Side-chain swaps in a minibinder for a LysR-type domain

Our target is an HTH lysR-type domain-containing protein from the Citrobacter freundii complex.

Target sequence: MKDINFDFKQLQAFLAVIDTGSFTAAARKLNVTQSSISQQVANLEVGLNTALVNRSQRPIQMTIAGQALYPLGKKLLITVFTCKNISMQ

Starting binder sequence: SEEESKKEKLEELLESSPEQTEDELEIILMFFKRFDKEILQNIMKQFNKMMHQIKKMFNKVEKNKDVPPEDKEKLRKRLDHMEEIDELLKAIAQ

Modelled complex:
Amino acid sequence: MKDINFDFKQLQAFLAVIDTGSFTAAARKLNVTQSSISQQVANLEVGLNTALVNRSQRPIQMTIAGQALYPLGKKLLITVFTCKNISMQ
Amino acid sequence: SEEESKKEKLEELLESSPEQTEDELEIILMFFKRFDKEILQNIMKQFNKMMHQIKKMFNKVEKNKDVPPEDKEKLRKRLDHMEEIDELLKAIAQ
């Protein structure tokens, strides 16, 4: 019951990597270490049993699975953000 | 450019009314053409887990008398939209 927020952290990390084009820039944007961002994205990929990013390219590019997840993930994260803002006053 | 215009439309869909559902359906249909069923089921399972968590948060918002009715309705419209996407994914994963 206390594990609710870890899935959204993984999703947030993935979206940040894609939006910024690099793990380093994503870590900076979210004010965490690059190691943490890398592990969050890897954990999301394990949970989905598929790769989401192609790290051999600059900027970082999405796999086909990543392309499908990105719009769904954006909608989920915006909804969570809206709920939290309303709940926190 | 057309690429920038598509990005703007996606952002608009995330903020807009249910009338803007066609672009989301197009994205979902492209999704199906590129994936085998097992990968789609994995993504759908994660989507459903997150939806359950969001619904719990929404129930608390709905019971909170200090939340303006317009904020509750805005959040409900987002949830209804996501429920439609969930139903489409379920129908196709069968």

Every structure and every change in binding described here is a prediction, not a measurement.

1. When Asn42Glu + Leu79Phe is introduced into the starting binder, our first reference, predicted binding declines. Asn42, on the binder's third helix, lies against target Leu48 and hydrogen-bonds to its backbone, while binder Leu79, on the fourth helix, only grazes target Thr79. The variant cannot be placed reliably on the target. Glutamate lacks asparagine's side-chain hydrogen-bond donor, which may matter, but the bulkier phenylalanine could also be responsible.

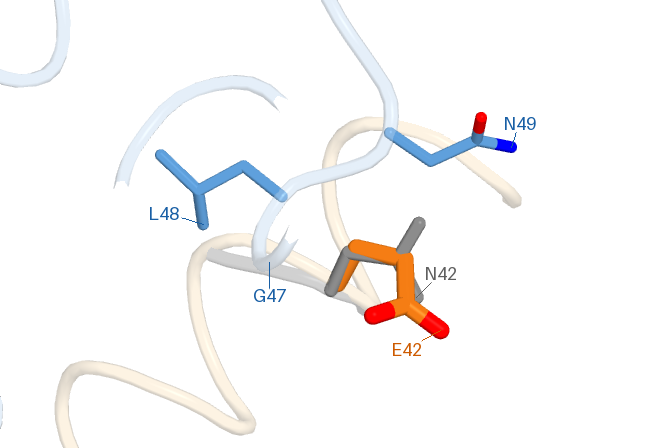
Asn42Glu beside target Gly47, Leu48 and Asn49, with the old side chain gray, the new one orange and target residues blue. These views use one predicted model apiece and draw its polar contacts as dashes; the text goes by what most predictions agree on, which may be fewer bonds.

2. Phe35Ser + Ile39Met + Leu75Asn, compared with the reference, produces looser predicted binding. In the reference, binder Phe35 covers target Ile64, Ala65 and Ala68, binder Ile39 meets target Thr50, and binder Leu75 rests on target Thr82, Cys83 and Ile86. The variant has no dependable bound arrangement. Putting small polar groups on two largely nonpolar patches is a plausible cause, though we cannot separate the swaps.

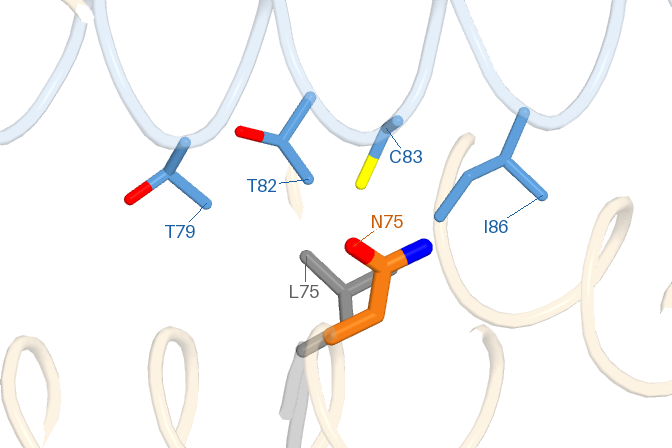
Leu75Asn with target Thr79, Thr82, Cys83 and Ile86.

3. The Arg34Glu + Val61Phe variant looks, in the model, like a worse binder than the reference. On the binder's second helix, Arg34 brushes target Ile64, and the glutamate finds no lasting partner. Phe61, on the third helix, extends valine's contact with target Ile86 to Cys83 and Ser87. Elsewhere, binder Glu38 gains a hydrogen bond to target Asn49, but binder Phe31 and His81 leave target Ala68 and Lys75. Notice that more contact at one position need not improve the whole.

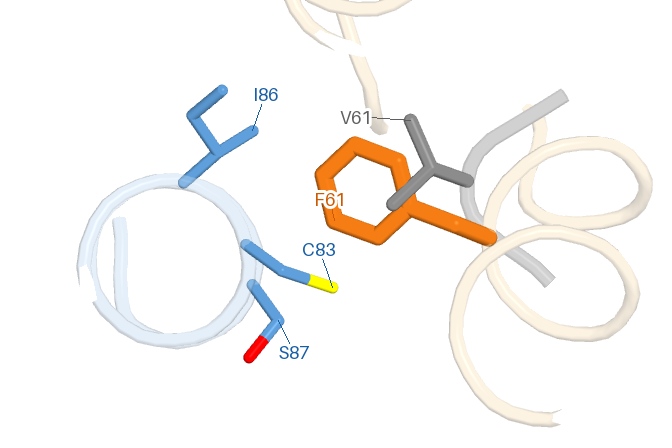
Val61Phe with target Cys83, Ile86 and Ser87.

4. Think of Gln46Arg as a roughly neutral swap for predicted binding. Gln46, on the binder's third helix, sits against target Leu48. Arginine keeps that contact, reaches target Leu44 and hydrogen-bonds to target Gln10. The cost of drawing a charge partly out of water may cancel those gains. We keep the starting design as the reference.

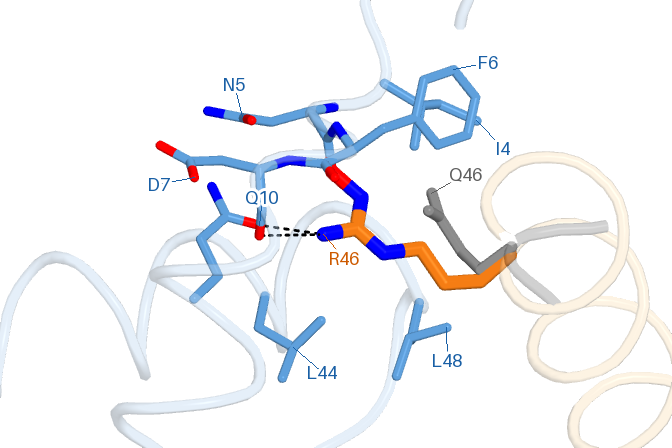
Gln46Arg with target Gln10, Leu44 and Leu48.

5. When Phe31Ile + Phe35Glu + Asn42Phe goes into the reference, computed binding weakens. The two original phenylalanines, on the binder's second helix, cover the target patch around Ala68, and binder Asn42 holds the backbone of target Leu48. No trustworthy complex emerges after the swaps. Glutamate is a poor chemical match for that nonpolar patch, and a phenylalanine side chain cannot supply asparagine's hydrogen bond, so we have several suspects.

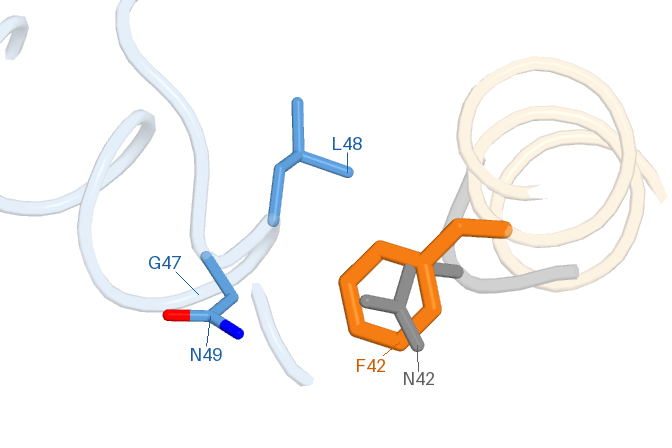
Asn42Phe with target Gly47, Leu48 and Asn49.

6. Phe31Ile + Asn42Phe, set against the reference, gives looser modelled binding. Binder Phe35 is intact this time, yet the placement is again uncertain, so the glutamate is not needed for the decline. Losing the ring over target Ala68, the hydrogen bond to target Leu48, or both, may be enough.

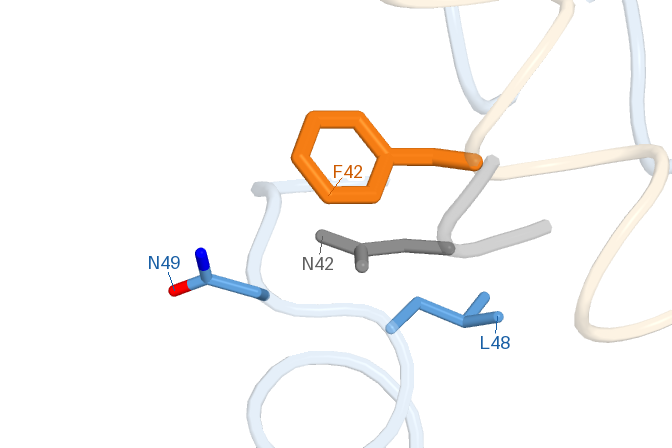
Asn42Phe with target Leu48 and Asn49.

7. The Met82Leu variant is predicted to be a better binder than the reference. Met82, on the binder's fourth helix, leans on target Lys75 and Leu76. Leucine retains both and adds target Thr79, while binder Phe32 picks up target Leu72. Leucine is just as comfortable in a helix, and its branched, less flexible side chain probably fills this spot more snugly. This variant becomes the reference.

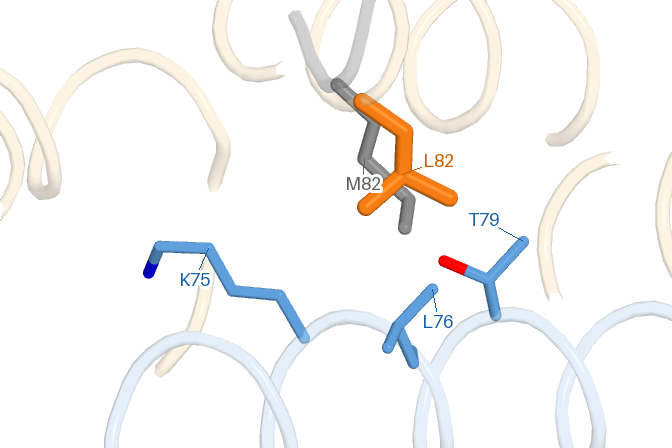
Met82Leu with target Lys75, Leu76 and Thr79.

8. Think of Ser16Gly + Asp71Glu + Leu82Ile as a large downgrade to predicted binding. Binder position 16, in a loop, has no stable target contact either way. On the fourth helix, Asp71 sits against target Ile86, which glutamate only skims, and Ile82 meets the same target residues as leucine: Lys75, Leu76 and Thr79. These contacts hardly explain so large a drop. Glycine may loosen the loop, or isoleucine's branch near the backbone may strain the helix, but neither is tested alone.

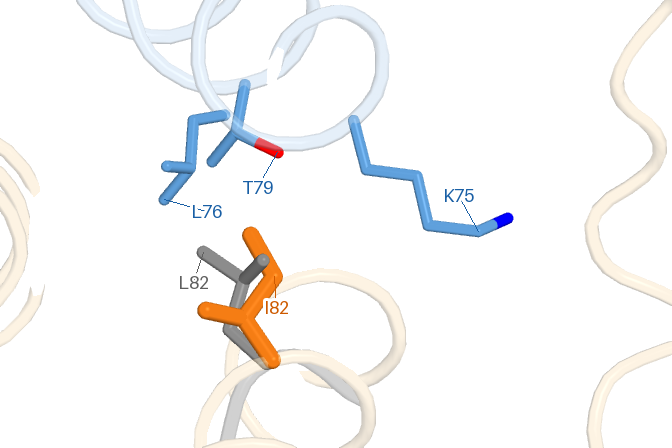
Leu82Ile with target Lys75, Leu76 and Thr79.

9. With Ile54Val + Asp71Ala in the reference, expected binding falls. Ile54, on the binder's third helix, nestles among target Phe8, Leu76, Thr79 and Val80. Valine, one carbon shorter, loses Phe8 and scarcely reaches the others, and binder Ala71 lets go of target Ile86. New contacts from binder Leu14 to target Thr82 and binder Phe47 to target Leu72 do not compensate. Both swaps shorten a side chain, so underfilling is a reasonable reading.

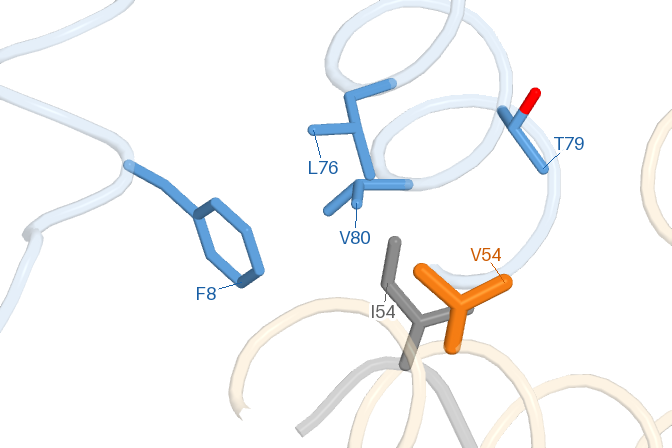
Ile54Val with target Phe8, Leu76, Thr79 and Val80.

10. Met50Leu, compared with the reference, produces about equivalent predicted binding. Met50, on the binder's third helix, contacts target Phe6, Phe8, Leu11 and Leu76, and leucine trades Leu11 for Asp7. Target Leu72 gains binder Phe47 but loses binder Ile28 and Phe32. This mostly hydrophobic site seems to accept either side chain, and methionine stays.

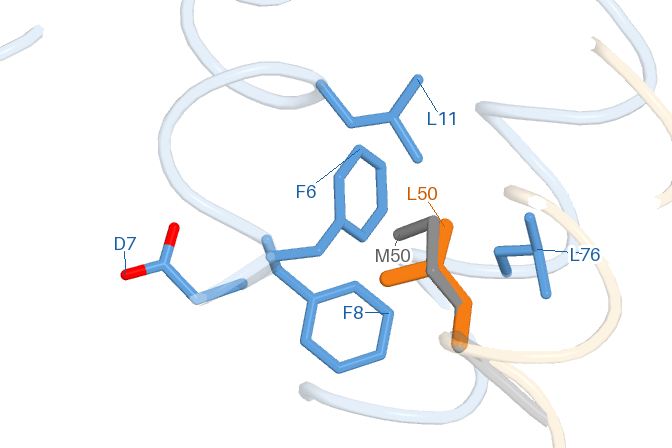
Met50Leu with target Phe6, Asp7, Phe8, Leu11 and Leu76.

11. The Met57Lys + Asp80Phe variant comes out as a worse predicted binder than the reference. Met57, on the binder's third helix, spans target Val80, Cys83 and Lys84, whereas lysine keeps only Cys83. Binder position 80 has no steady partner before or after. The binder also shifts: its Arg78 gains a hydrogen bond to target Thr82, but its Phe32 and Ile85 leave target Leu72, and its Gln53 leaves target Phe8. From this pair alone, we cannot say which swap matters.

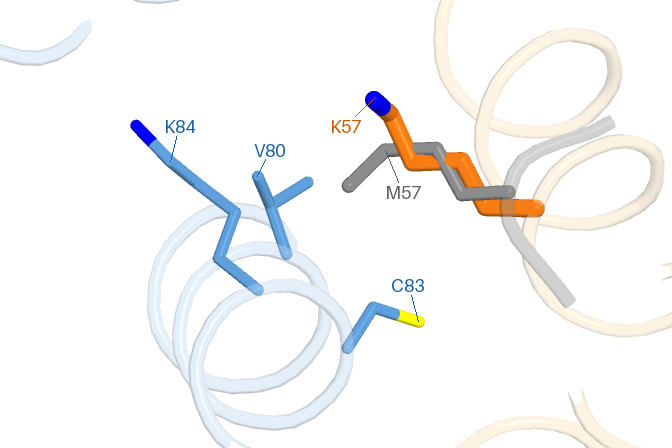
Met57Lys with target Val80, Cys83 and Lys84.

12. Think of Met57Lys on its own as a downgrade to modelled binding. Again the lysine holds target Cys83 but gives up Val80 and Lys84, and a new contact between binder Phe31 and target Ile64 does not make up for it. So this swap is sufficient for a decline. A positive charge probably suits neither the nonpolar valine nor the neighboring target lysine.

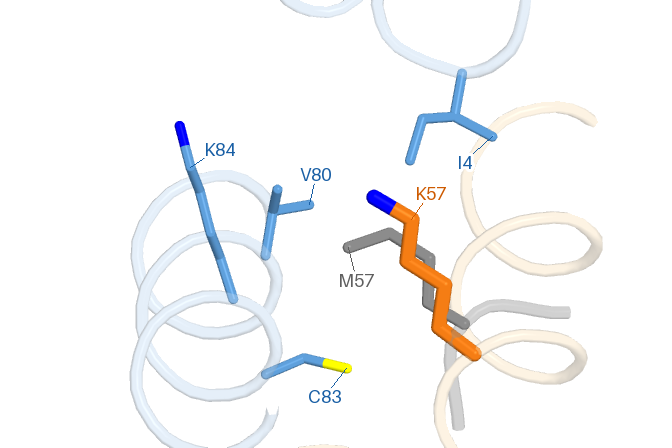
Met57Lys with target Ile4, Val80, Cys83 and Lys84.

13. When Gln46Leu + Val61Ile is introduced into the reference, predicted binding improves greatly. Both positions lie on the binder's third helix. Gln46 contacts target Phe6 and Leu48, and leucine contacts Asp7 and Leu48. Val61 only brushes target Cys83, Ile86 and Ser87, while isoleucine settles firmly on Cys83 and Ile86. The gain comes even though binder Ile28 and Ile85 lose target Pro71 and Leu72. Removing a polar amide beside a leucine and filling a small gap could both help, and we cannot divide the credit. Both swaps enter the reference.

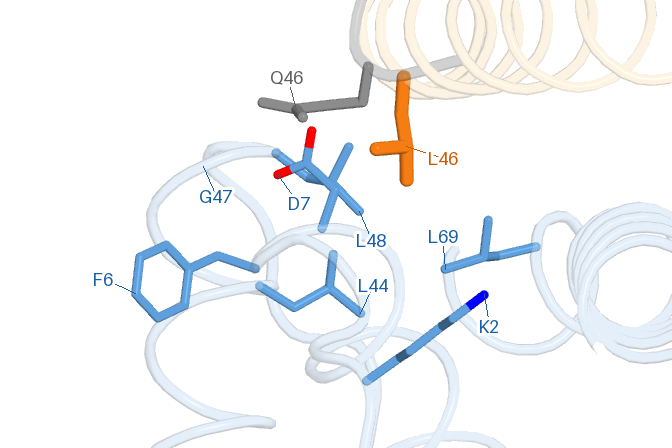
Gln46Leu with target Phe6, Asp7, Leu44, Leu48 and Leu69.

14. Leu14Gln + Met51Phe + Arg78Pro, compared with the reference, produces tighter computed binding. Leu14, on the binder's first helix, rests on target Pro71 and Lys75, whereas glutamine just grazes target Ile78. Binder Phe51 lightly touches target Leu76, where methionine has no stable contact, and binder Pro78 meets target Thr79 as arginine does. The binder repositions, bringing its Leu10 onto target Phe81 and its Leu25 onto target Ala68 and Leu72. It gives up the salt bridge from its Glu24 to target Lys75, and its Phe32 and Phe35 leave target Leu72 and Ile64. The new seating may explain more than the swapped side chains do. Proline often bends a helix, but its role is not isolated. We carry all three swaps forward.

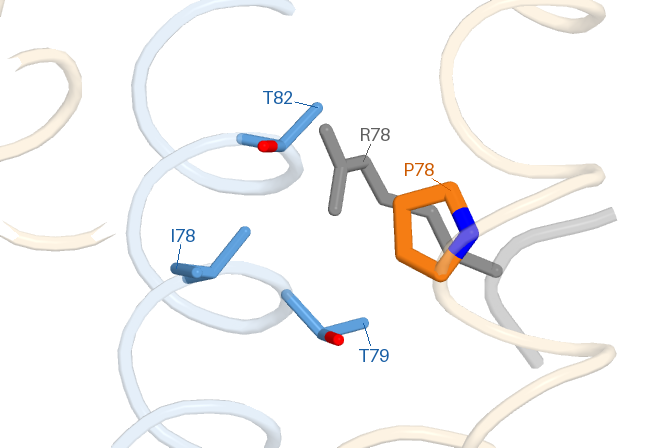
Arg78Pro with target Ile78, Thr79 and Thr82.

15. The Glu12Ala + Leu13Val + Asn42Asp variant is modelled as a worse binder than the reference. On the binder's first helix, Glu12 forms a salt bridge with target Lys29, and Leu13 lies on target Lys74, Ile78 and Phe81, with a backbone hydrogen bond to Lys74. The smaller replacements keep none of this. Binder Asp42 loses the hydrogen bond to target Leu48 and only skims Leu48 and Asn49. The binder moves, and its Leu10 and Leu25 disengage, while its Ile28 finds target Pro71 and Leu72 and its Phe32 finds target Ala68. Any of the losses could contribute.

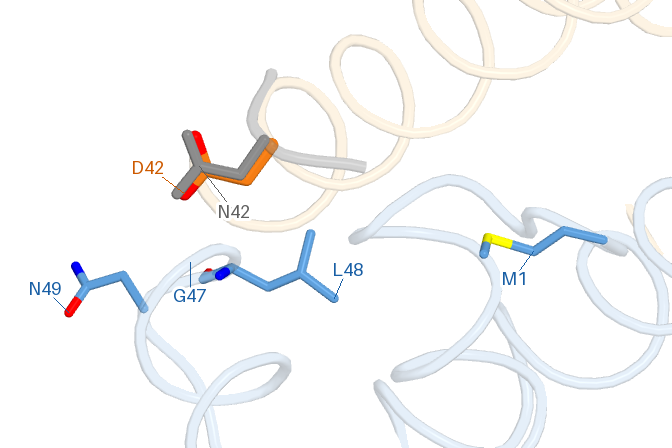
Asn42Asp with target Gly47, Leu48 and Asn49.

16. Think of Leu75Val + His81Val as a downgrade to expected binding. On the binder's fourth helix, Val75 keeps target Thr82 and Cys83 but no longer reaches Ile86, while Val81 sits more firmly on target Lys75 than histidine does. Binder Phe31 and Phe35 engage the target patch of Ile64, Ala65 and Ala68, but binder Leu10 and Leu25 lose their contacts. Shorter reach at position 75 and valine's modest taste for helices are both possible causes.

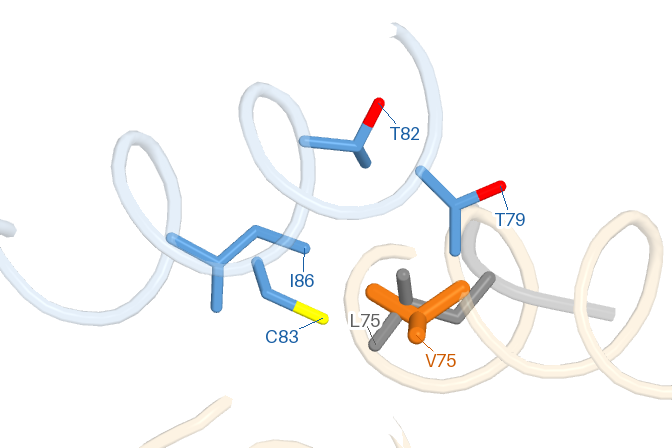
Leu75Val with target Thr79, Thr82, Cys83 and Ile86.

The best design overall is therefore variant 14, carrying Leu14Gln + Gln46Leu + Met51Phe + Val61Ile + Arg78Pro + Met82Leu. It is predicted to bind far better than the start, with a confidently modelled interface.

Final binder sequence: SEEESKKEKLEELQESSPEQTEDELEIILMFFKRFDKEILQNIMKLFNKMFHQIKKMFNKIEKNKDVPPEDKEKLRKPLDHLEEIDELLKAIAQ

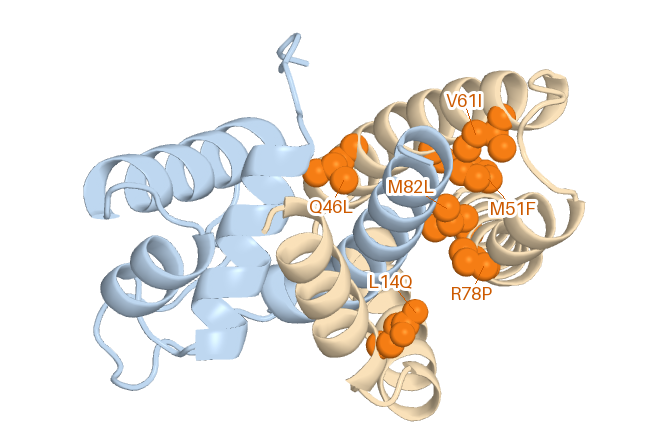
The whole final complex, with the target pale blue, the binder pale orange and side chains that differ from the start as orange spheres.

So what does this target want? The predictions favor close hydrophobic cover of its helical surface from Ile64 to Ile86, together with Phe6, Phe8 and Leu48. At the center, they favor methionine or leucine at binder position 50, isoleucine at 54, uncharged methionine at 57 and leucine at 82. Leu46 against target Leu48 and Ile61 against target Cys83 and Ile86 are favored as a pair, with binder Leu75 also reaching Ile86. In the final model, binder Leu10 and Leu13 cover target Ile78 and Phe81, and binder Leu25, Ile28 and Phe32 cover the target from Ile64 to Leu72.

Polar contacts complete that model. Binder Asn42 hydrogen-bonds to the backbone of target Leu48, and binder Glu12 and Glu22 pair with target Lys29 and Lys75. Every variant replacing Asn42 fares worse, though always alongside other swaps.

The predictions argue most directly against lysine at binder position 57. More tentatively, they disfavor shortening binder residues 13, 54 or 75, changing Asp71, and putting polar groups on the target's nonpolar patches. They favor side chains that fit closely, and an extra contact alone is no promise of a gain.